# Mutating a nanobody against a NifU N-terminal domain protein

The target was the NIF system FeS cluster assembly NifU N-terminal domain-containing protein from the Nitrospinae/Tectomicrobia group.

Target sequence: MTPAFVDAHHYSETVLGHIAEPHNVGAIERPDAVGRGTNPSCGDEVTLYLRFEGERVAEAKMEILGCGAITASMSALTDMAGGKTAEELMAITPEQIAEHLGGLPRHKRHCAQLAQRVLRDALKDRA

Starting nanobody, numbered sequentially along the chain: EVQLVESGGGLVQAGDSLRLSCTASGRTSDILNVAWFRQAPGKEREFVSVINLVSGRTDYADSVRGRFSISADSAKNTVYLQMNSLKPEDTAVYYCAVTESYLVELPPPESQISHWGQGTQVTVSS

Predicted structure:
Amino acid sequence: MTPAFVDAHHYSETVLGHIAEPHNVGAIERPDAVGRGTNPSCGDEVTLYLRFEGERVAEAKMEILGCGAITASMSALTDMAGGKTAEELMAITPEQIAEHLGGLPRHKRHCAQLAQRVLRDALKDRA
Amino acid sequence: EVQLVESGGGLVQAGDSLRLSCTASGRTSDILNVAWFRQAPGKEREFVSVINLVSGRTDYADSVRGRFSISADSAKNTVYLQMNSLKPEDTAVYYCAVTESYLVELPPPESQISHWGQGTQVTVSS
């Protein structure tokens, strides 16, 4: 018997919501920071755009070509970024991203790690 | 790997209905969209319909809108294309196709298709 399409039994309601309607999709025309990352194993490609007002994030947006779990991780990350300083952003862990999502299956936790790496890449010249 | 098997094609008369099935097997848990494309003899393959398996959103080519309906039975890993009021110009090989990536817009361009089925022939006689 083949498995079901999207494996809803292994994703939280929060993850499924982000997969169905990702938050903050798009680019920022004049961003203050841009981060990029890929996962060569599955071909994920992620770009994060940040705009600051003063020391705090005013806008976070992302473009993504990737699976549901990386989409949900980046969607959650853009929500978490609002109002934070660069220092506060650097403190966000993959575990906090996964917790925000209500958990991730063990085999998908690398998606939260990729999201964190993309965030760190965006901040490499700012912190 | 993902394998896609189409079925339900055949020879019918104009005005008839036909239901195509696309059943996925293998590593299917990351499939996000399932689409139908078709290719008539001497023509380029064209988009027919797509369904997003998480949101349930659908889209259709203008030539089939109102006549064709796409649906999914995720428990069976199967997507259906109900084709009503068939016309001779619907004659084509119909291909099931999937994406494993989030799509910014629908319909999916062929460049975002990760796997194709073998195709099933639909012939509509006048």

All structures and changes in binding were predicted by computer, not measured in the lab.

## Trial 1: L32W and V54L

Two hydrophobic binder residues were enlarged, L32 in CDR1 and V54 in CDR2. Neither had assignable contacts, because the starting nanobody could not be placed reliably on the target. The variant scored below the start, which remained the incumbent. Its placement was also uncertain, leaving no structural explanation.

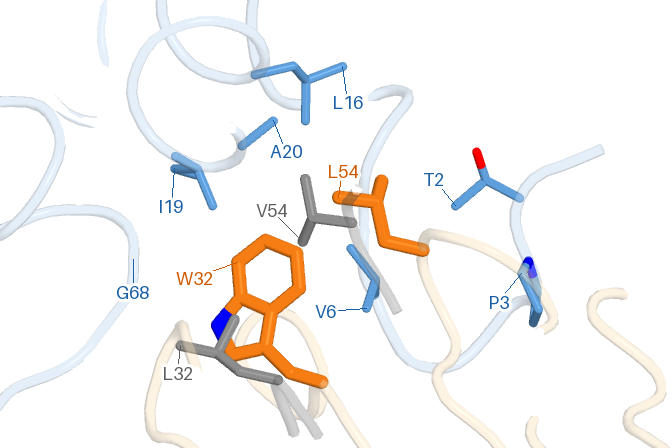
L32W and V54L, with old side chains in gray, new ones in orange and target residues, including V6, L16, I19 and G68, in blue. Throughout, dashed lines are the polar contacts of just the one model drawn; the description keeps to bonds found in a majority of the models.

## Trial 2: L53V and S55G

Two CDR2 residues with no established partners were made smaller. The result ranked about level with the incumbent and was not kept. V53 rested against target F5, while G55 only grazed target A20, so gaining identifiable contacts did not in itself improve predicted binding.

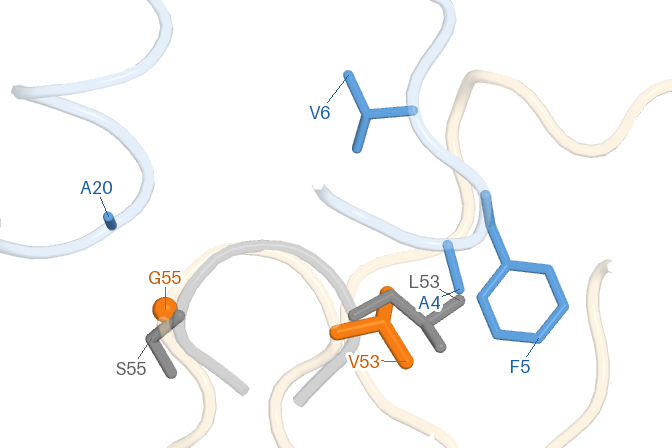
L53V and S55G beside target A4, F5, V6 and A20.

## Trial 3: I31N and L32D

In CDR1, the hydrophobic pair I31 and L32, whose contacts were unknown, became an amide and an acid. This variant ranked lower than the incumbent and had no dependable binding mode. Losing nonpolar surface may have hurt, since polar groups are costly to bury without partners.

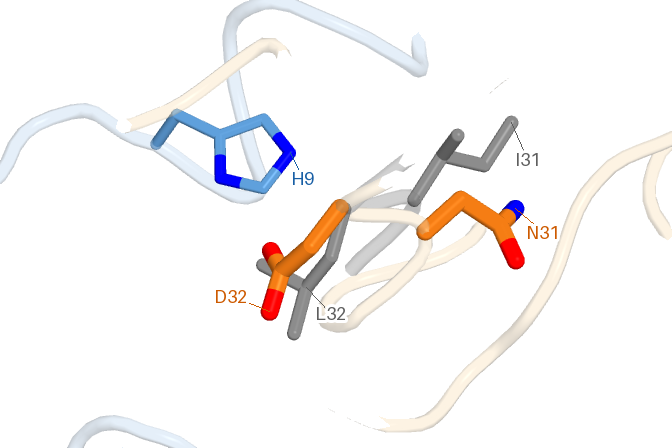
I31N and L32D near target H9, with the old binder superimposed on the new pose.

## Trial 4: L32A and V54L

Binder L32 was trimmed to alanine while V54 grew to leucine, again with no known contacts for either. The pair scored below the incumbent, and its position on the target stayed unresolved. Both a larger and a smaller residue 32 had now lost, but the shared V54L could have been responsible each time.

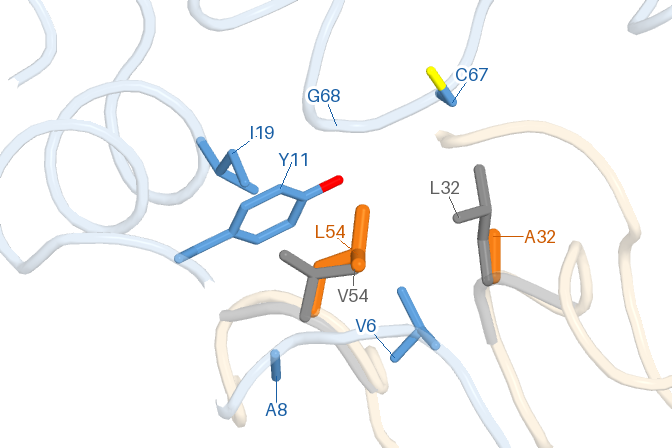
L32A and V54L with target V6, Y11, I19 and G68, the old binder overlaid on the new pose.

## Trial 5: S101D and Y102F

In CDR3, where contacts were likewise undefined, S101 became acidic and Y102 lost its hydroxyl. The incumbent ranked higher than this variant. With no trustworthy geometry, the effects of the new charge and the missing hydroxyl could not be told apart.

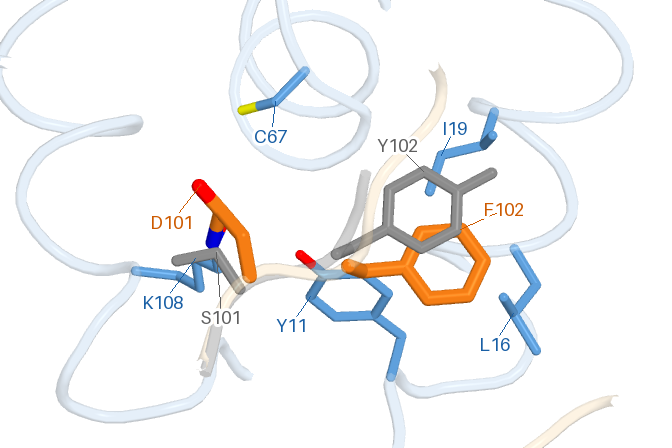
S101D and Y102F with target Y11, L16, I19, C67 and K108, the old binder overlaid on the new pose.

## Trial 6: S55L and Y102F

Y102F was paired with a leucine at CDR2 position 55, removing two hydroxyls of unknown role. The more hydrophobic design scored below the incumbent and could not be positioned with confidence. Y102F had appeared in two losses, though never alone.

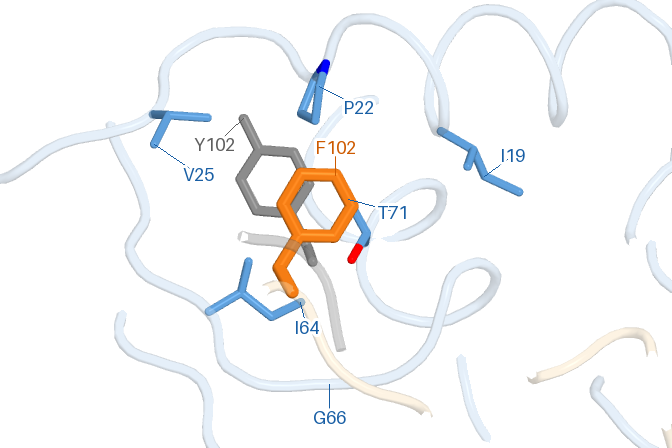
Y102F among target I19, P22, V25, I64, G66 and T71.

## Trial 7: S29N and V54F

CDR1 S29 became asparagine and CDR2 V54 became phenylalanine; neither original residue had a defined partner. The design ranked lower, and its docking remained ambiguous. Every enlargement of V54 had accompanied a loss, which hinted at limited room, although a second mutation was always present.

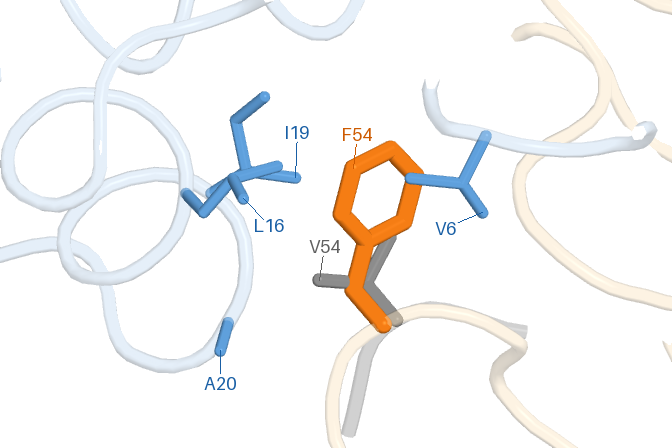
V54F alongside target V6, L16, I19 and A20.

## Trial 8: S29G and R57K

Binder S29 lost its side chain, and R57 in CDR2 was exchanged for another positive residue, lysine. The contacts of both had been undetermined. This design scored far above the incumbent and replaced it.

The nanobody now had a well-defined position. The G29 backbone hydrogen-bonded to target H9, and K57 formed a salt bridge with target E21. Glycine's small size and flexibility may have let CDR1 settle against the helix carrying H9, while lysine may have presented its charge at a suitable distance from E21. Neither mutation was tested alone, and both were carried forward.

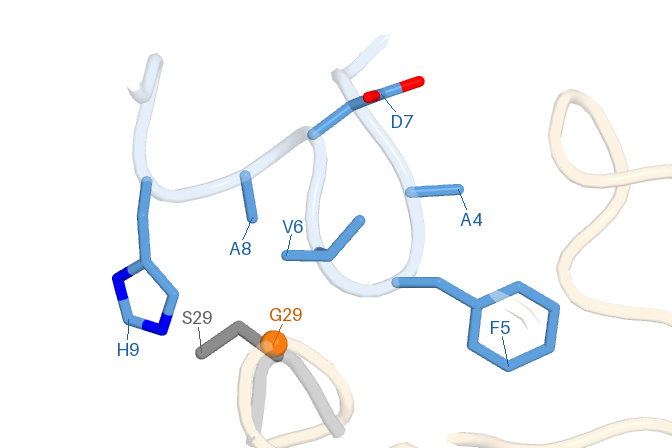
S29G beside the target stretch from A4 to H9.

## Trial 9: S101R and P109R

Two arginines entered CDR3. S101 had only brushed target L65 and G66, and P109 had made no consistent contact. The variant ranked far higher and became the incumbent, with both mutations retained.

R101 lay against L65 and G66 and hydrogen-bonded to the backbone of target C42. Arginine suits such a site because its long stem can pack while its tip donates hydrogen bonds. R109 found no lasting partner on the target, making R101 the likelier source of the gain, although replacing proline could have helped by reshaping the loop.

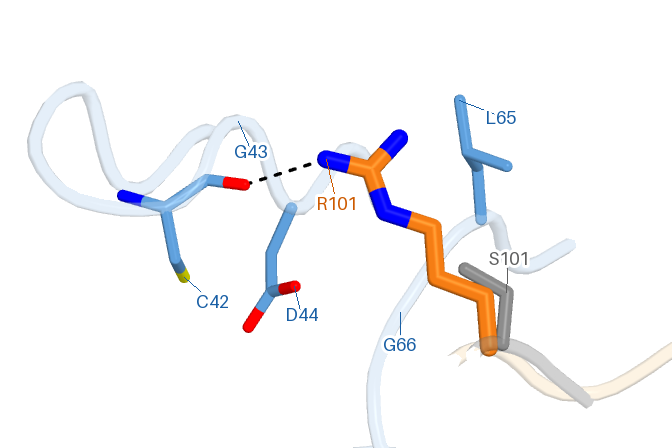
S101R with target C42, G43, D44, L65 and G66.

## Trial 10: G29L and R101D

Leucine replaced G29, the backbone partner of target H9, and aspartate replaced R101, which had engaged target C42, L65 and G66. The design fell far below the incumbent and could no longer be placed reliably. Aspartate is short, and its charged side chain cannot donate a hydrogen bond, so it plausibly could not stand in for arginine. Leucine may also have crowded CDR1.

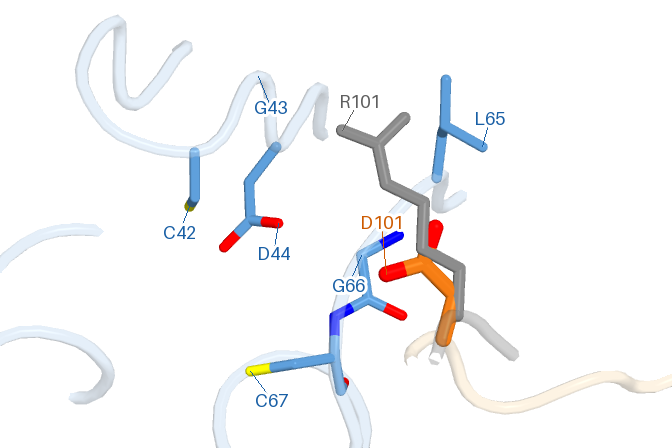
R101D near target C42, D44, L65 and G66, with the variant superimposed on the earlier design's pose.

## Trial 11: T28F and R101N

Binder T28, which had leaned on target F5, became phenylalanine. R101, the link to target C42, L65 and G66, became asparagine. Together they ranked far lower, with no clear binding mode. A neutral hydrogen-bond donor at 101 may have lacked the necessary reach or charge, or the ring at 28 may have been too bulky.

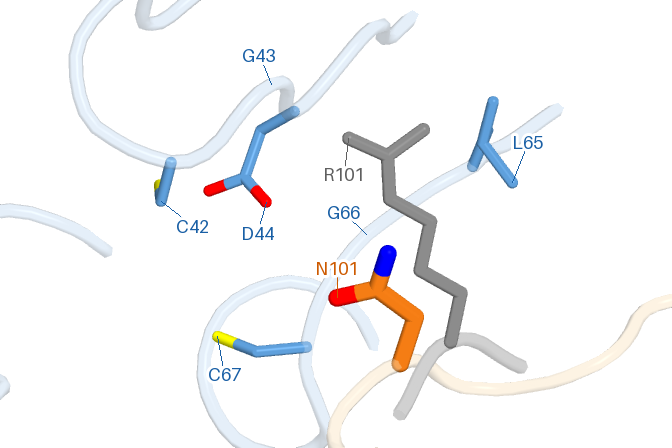
R101N with target C42 to D44 and L65 to C67.

## Trial 12: D30E and L53V

Binder D30, which had a hydrogen bond to target H9 and a salt bridge to target K108, was lengthened by one carbon. L53, in contact with target F5, was shortened. These conservative mutations scored far below the incumbent.

E30 kept the salt bridge but lost H9, and V53 still touched F5. Nearby, binder I31 gained backbone hydrogen bonds to target A4 and V6, binder L32 moved from target G68 to V6, and binder V54 lost target L16. The longer acid may have displaced CDR1. L53V had been tolerated in trial 2, but in too different a background to clear it here.

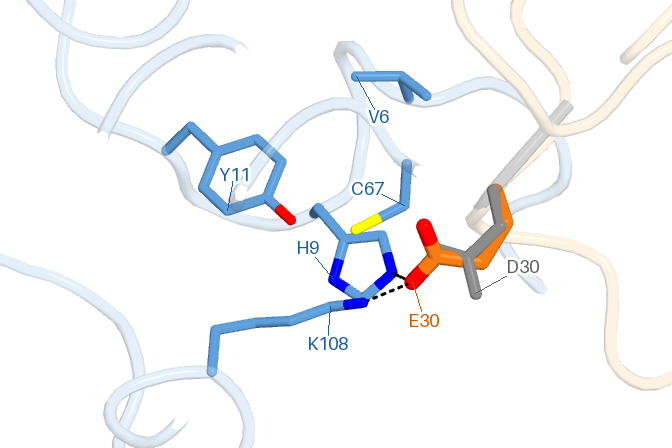
D30E among target V6, H9, Y11, C67 and K108.

## Trial 13: G29M and R101H

Methionine took the place of G29 beside target H9, and histidine that of R101 against target C42, L65 and G66. The variant ranked far lower than the incumbent.

H101 preserved arginine's contacts, whereas M29 traded the H9 bond for contact with target H107. Binder T28 gained hydrogen bonds to the backbone of target P3 and A4, but the D30 bond to target H9 and the L32 contact with target G68 disappeared. This pointed to a disturbed CDR1, though histidine's weaker positive charge could also have mattered.

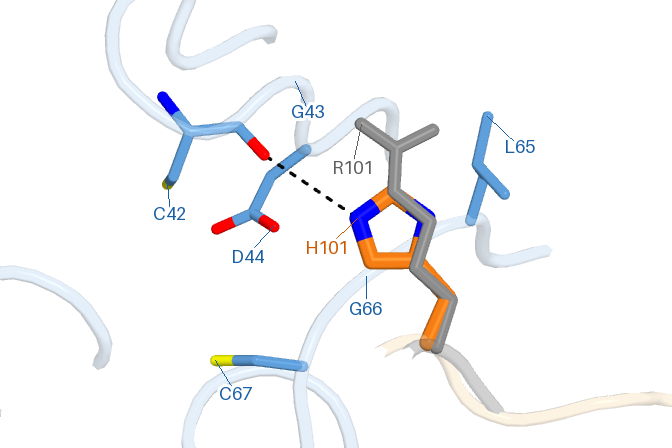
R101H beside target C42, D44, L65 and G66.

## Trial 14: T28E and G29Y

An acid replaced T28, which had touched target F5, and a tyrosine replaced G29, which had bonded to target H9. The incumbent scored far above this design.

Y29 retained the backbone bond to H9, but E28 contacted target T2 and the nanobody shifted. Binder D30 gained target Y11, while L32 lost target G68 and V54 lost target V6 and I19. The H9 bond therefore did not require glycine, whose value may instead have lain in allowing the surrounding residues to pack.

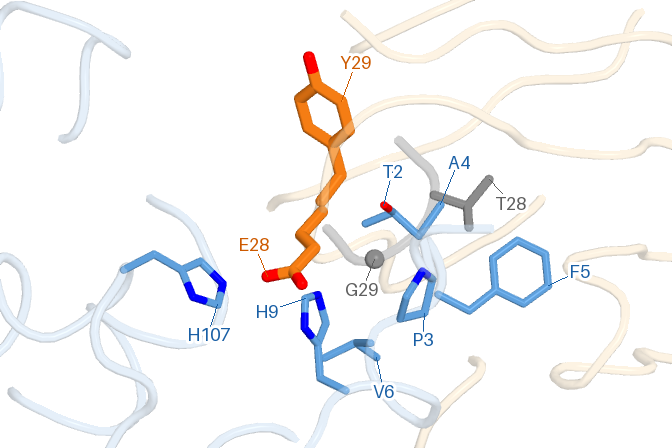
T28E and G29Y with target residues including T2, F5, H9 and H107.

## Trial 15: I31V and S55N

Binder I31, against target F5, was shortened to valine, and S55, against target A20, became asparagine. The pair scored below the incumbent. Both contacts survived, and N55 added a hydrogen bond to the A20 backbone. However, binder L32 and V54 lost target G68 and L16, respectively, and the new bond apparently did not repay that loss of packing.

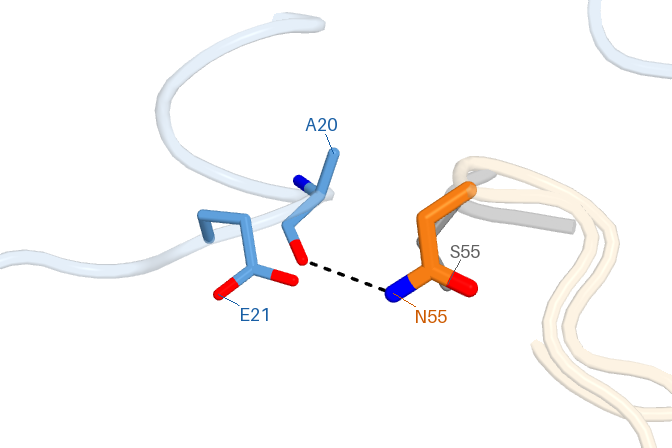
S55N next to target A20 and E21.

## Trial 16: L53V and Y102M

L53, a partner of target F5, became valine, and Y102 became methionine. The tyrosine had nestled among target P22, I64 and T71, with a hydrogen bond between its backbone and that of target G66. This combination ranked far lower.

V53 kept F5, and M102 kept P22, T71 and the backbone bond while exchanging I64 for target I19. Despite new contacts elsewhere, binder L32 again lost target G68 and V54 lost target L16. A flexible methionine may have braced the interface less well than a ring, but those same losses had also accompanied L53V in trial 12.

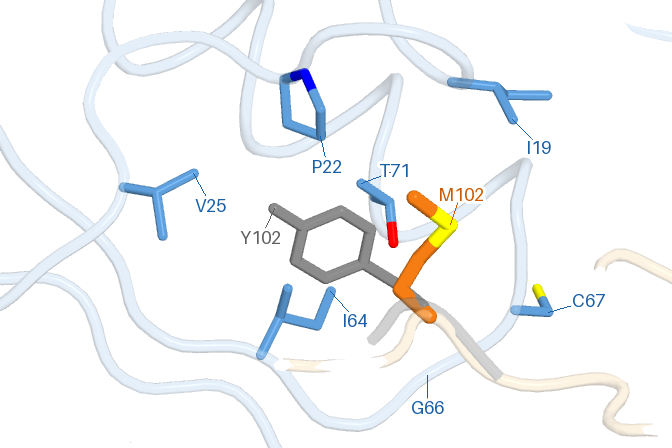
Y102M among target I19, P22, I64, G66 and T71.

## Trial 17: L32V and S55R

L32, which had reached target G68, was shortened, and S55, beside target A20, became a long, charged arginine. The design scored far below the incumbent, and its placement became uncertain. Valine may have fallen short of G68, or arginine may have fitted poorly against the helix at A20.

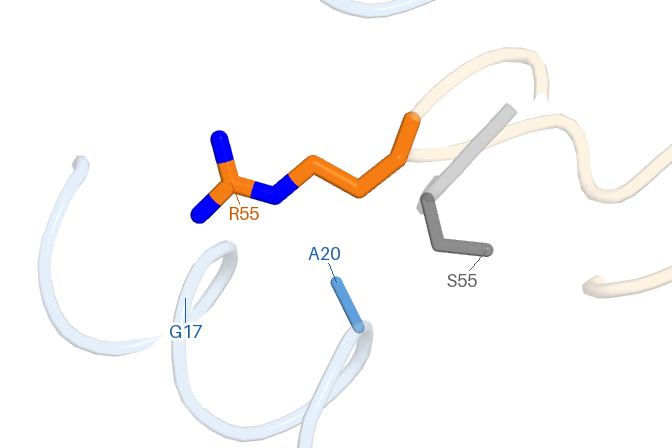
S55R near target G17 and A20.

## Trial 18: L32F and V54G

Phenylalanine replaced L32 at target G68, and glycine replaced V54, which had sat among target V6, L16, I19 and A20. The variant ranked far lower, with no dependable contacts to inspect. Removing valine probably left that hydrophobic patch unfilled, and a ring at 32 may have been hard to accommodate.

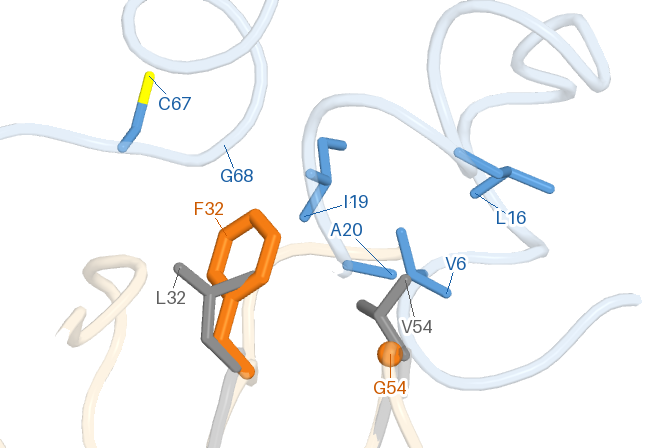
L32F and V54G with target V6, L16, I19, A20 and G68, the variant overlaid on the earlier design's pose.

## The final design: S29G, R57K, S101R and P109R

The design from trial 9 was the best overall. It ranked far higher than the start and had a confidently predicted interface.

Final sequence: EVQLVESGGGLVQAGDSLRLSCTASGRTGDILNVAWFRQAPGKEREFVSVINLVSGKTDYADSVRGRFSISADSAKNTVYLQMNSLKPEDTAVYYCAVTERYLVELPPRESQISHWGQGTQVTVSS

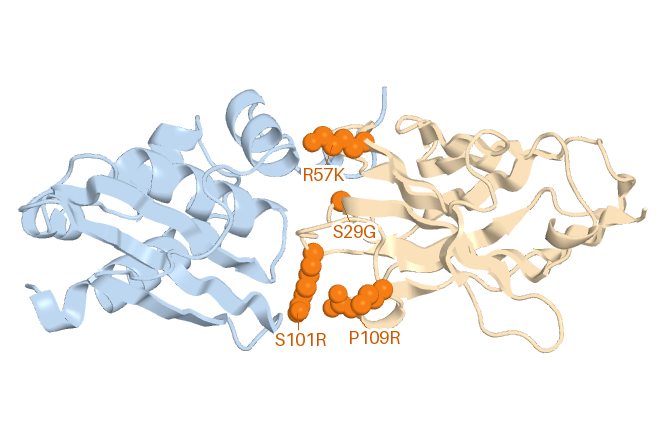
The whole final complex, with the target in pale blue, the binder in pale orange and side chains that differ from the start as orange spheres.

## What this target wants from a binder

The predictions favored hydrophobic packing flanked by polar contacts. Binder T28, I31, L53 and framework N77 gathered around target F5. Binder V54 covered target V6, L16, I19 and A20, with a small S55 beside it, and L32 reached target G68, where the absence of a side chain allows close approach. In CDR3, the favored residue at 102 remained tyrosine, lying against target P22, I64 and T71.

For the polar contacts, the predictions favored glycine at binder position 29 next to target H9, a short acid at 30 joining target H9 and K108, lysine at 57 opposite target E21, and arginine at 101 reaching the target C42 backbone. R109 had no evident interface role.

Because mutations came in pairs, these individual preferences are inferences. The predictions argued against bulk at 29, a longer acid at 30, resizing 32 or 54, and shorter residues at 101. They also disfavored designs that gained hydrogen bonds while giving up the packing of binder L32 and V54.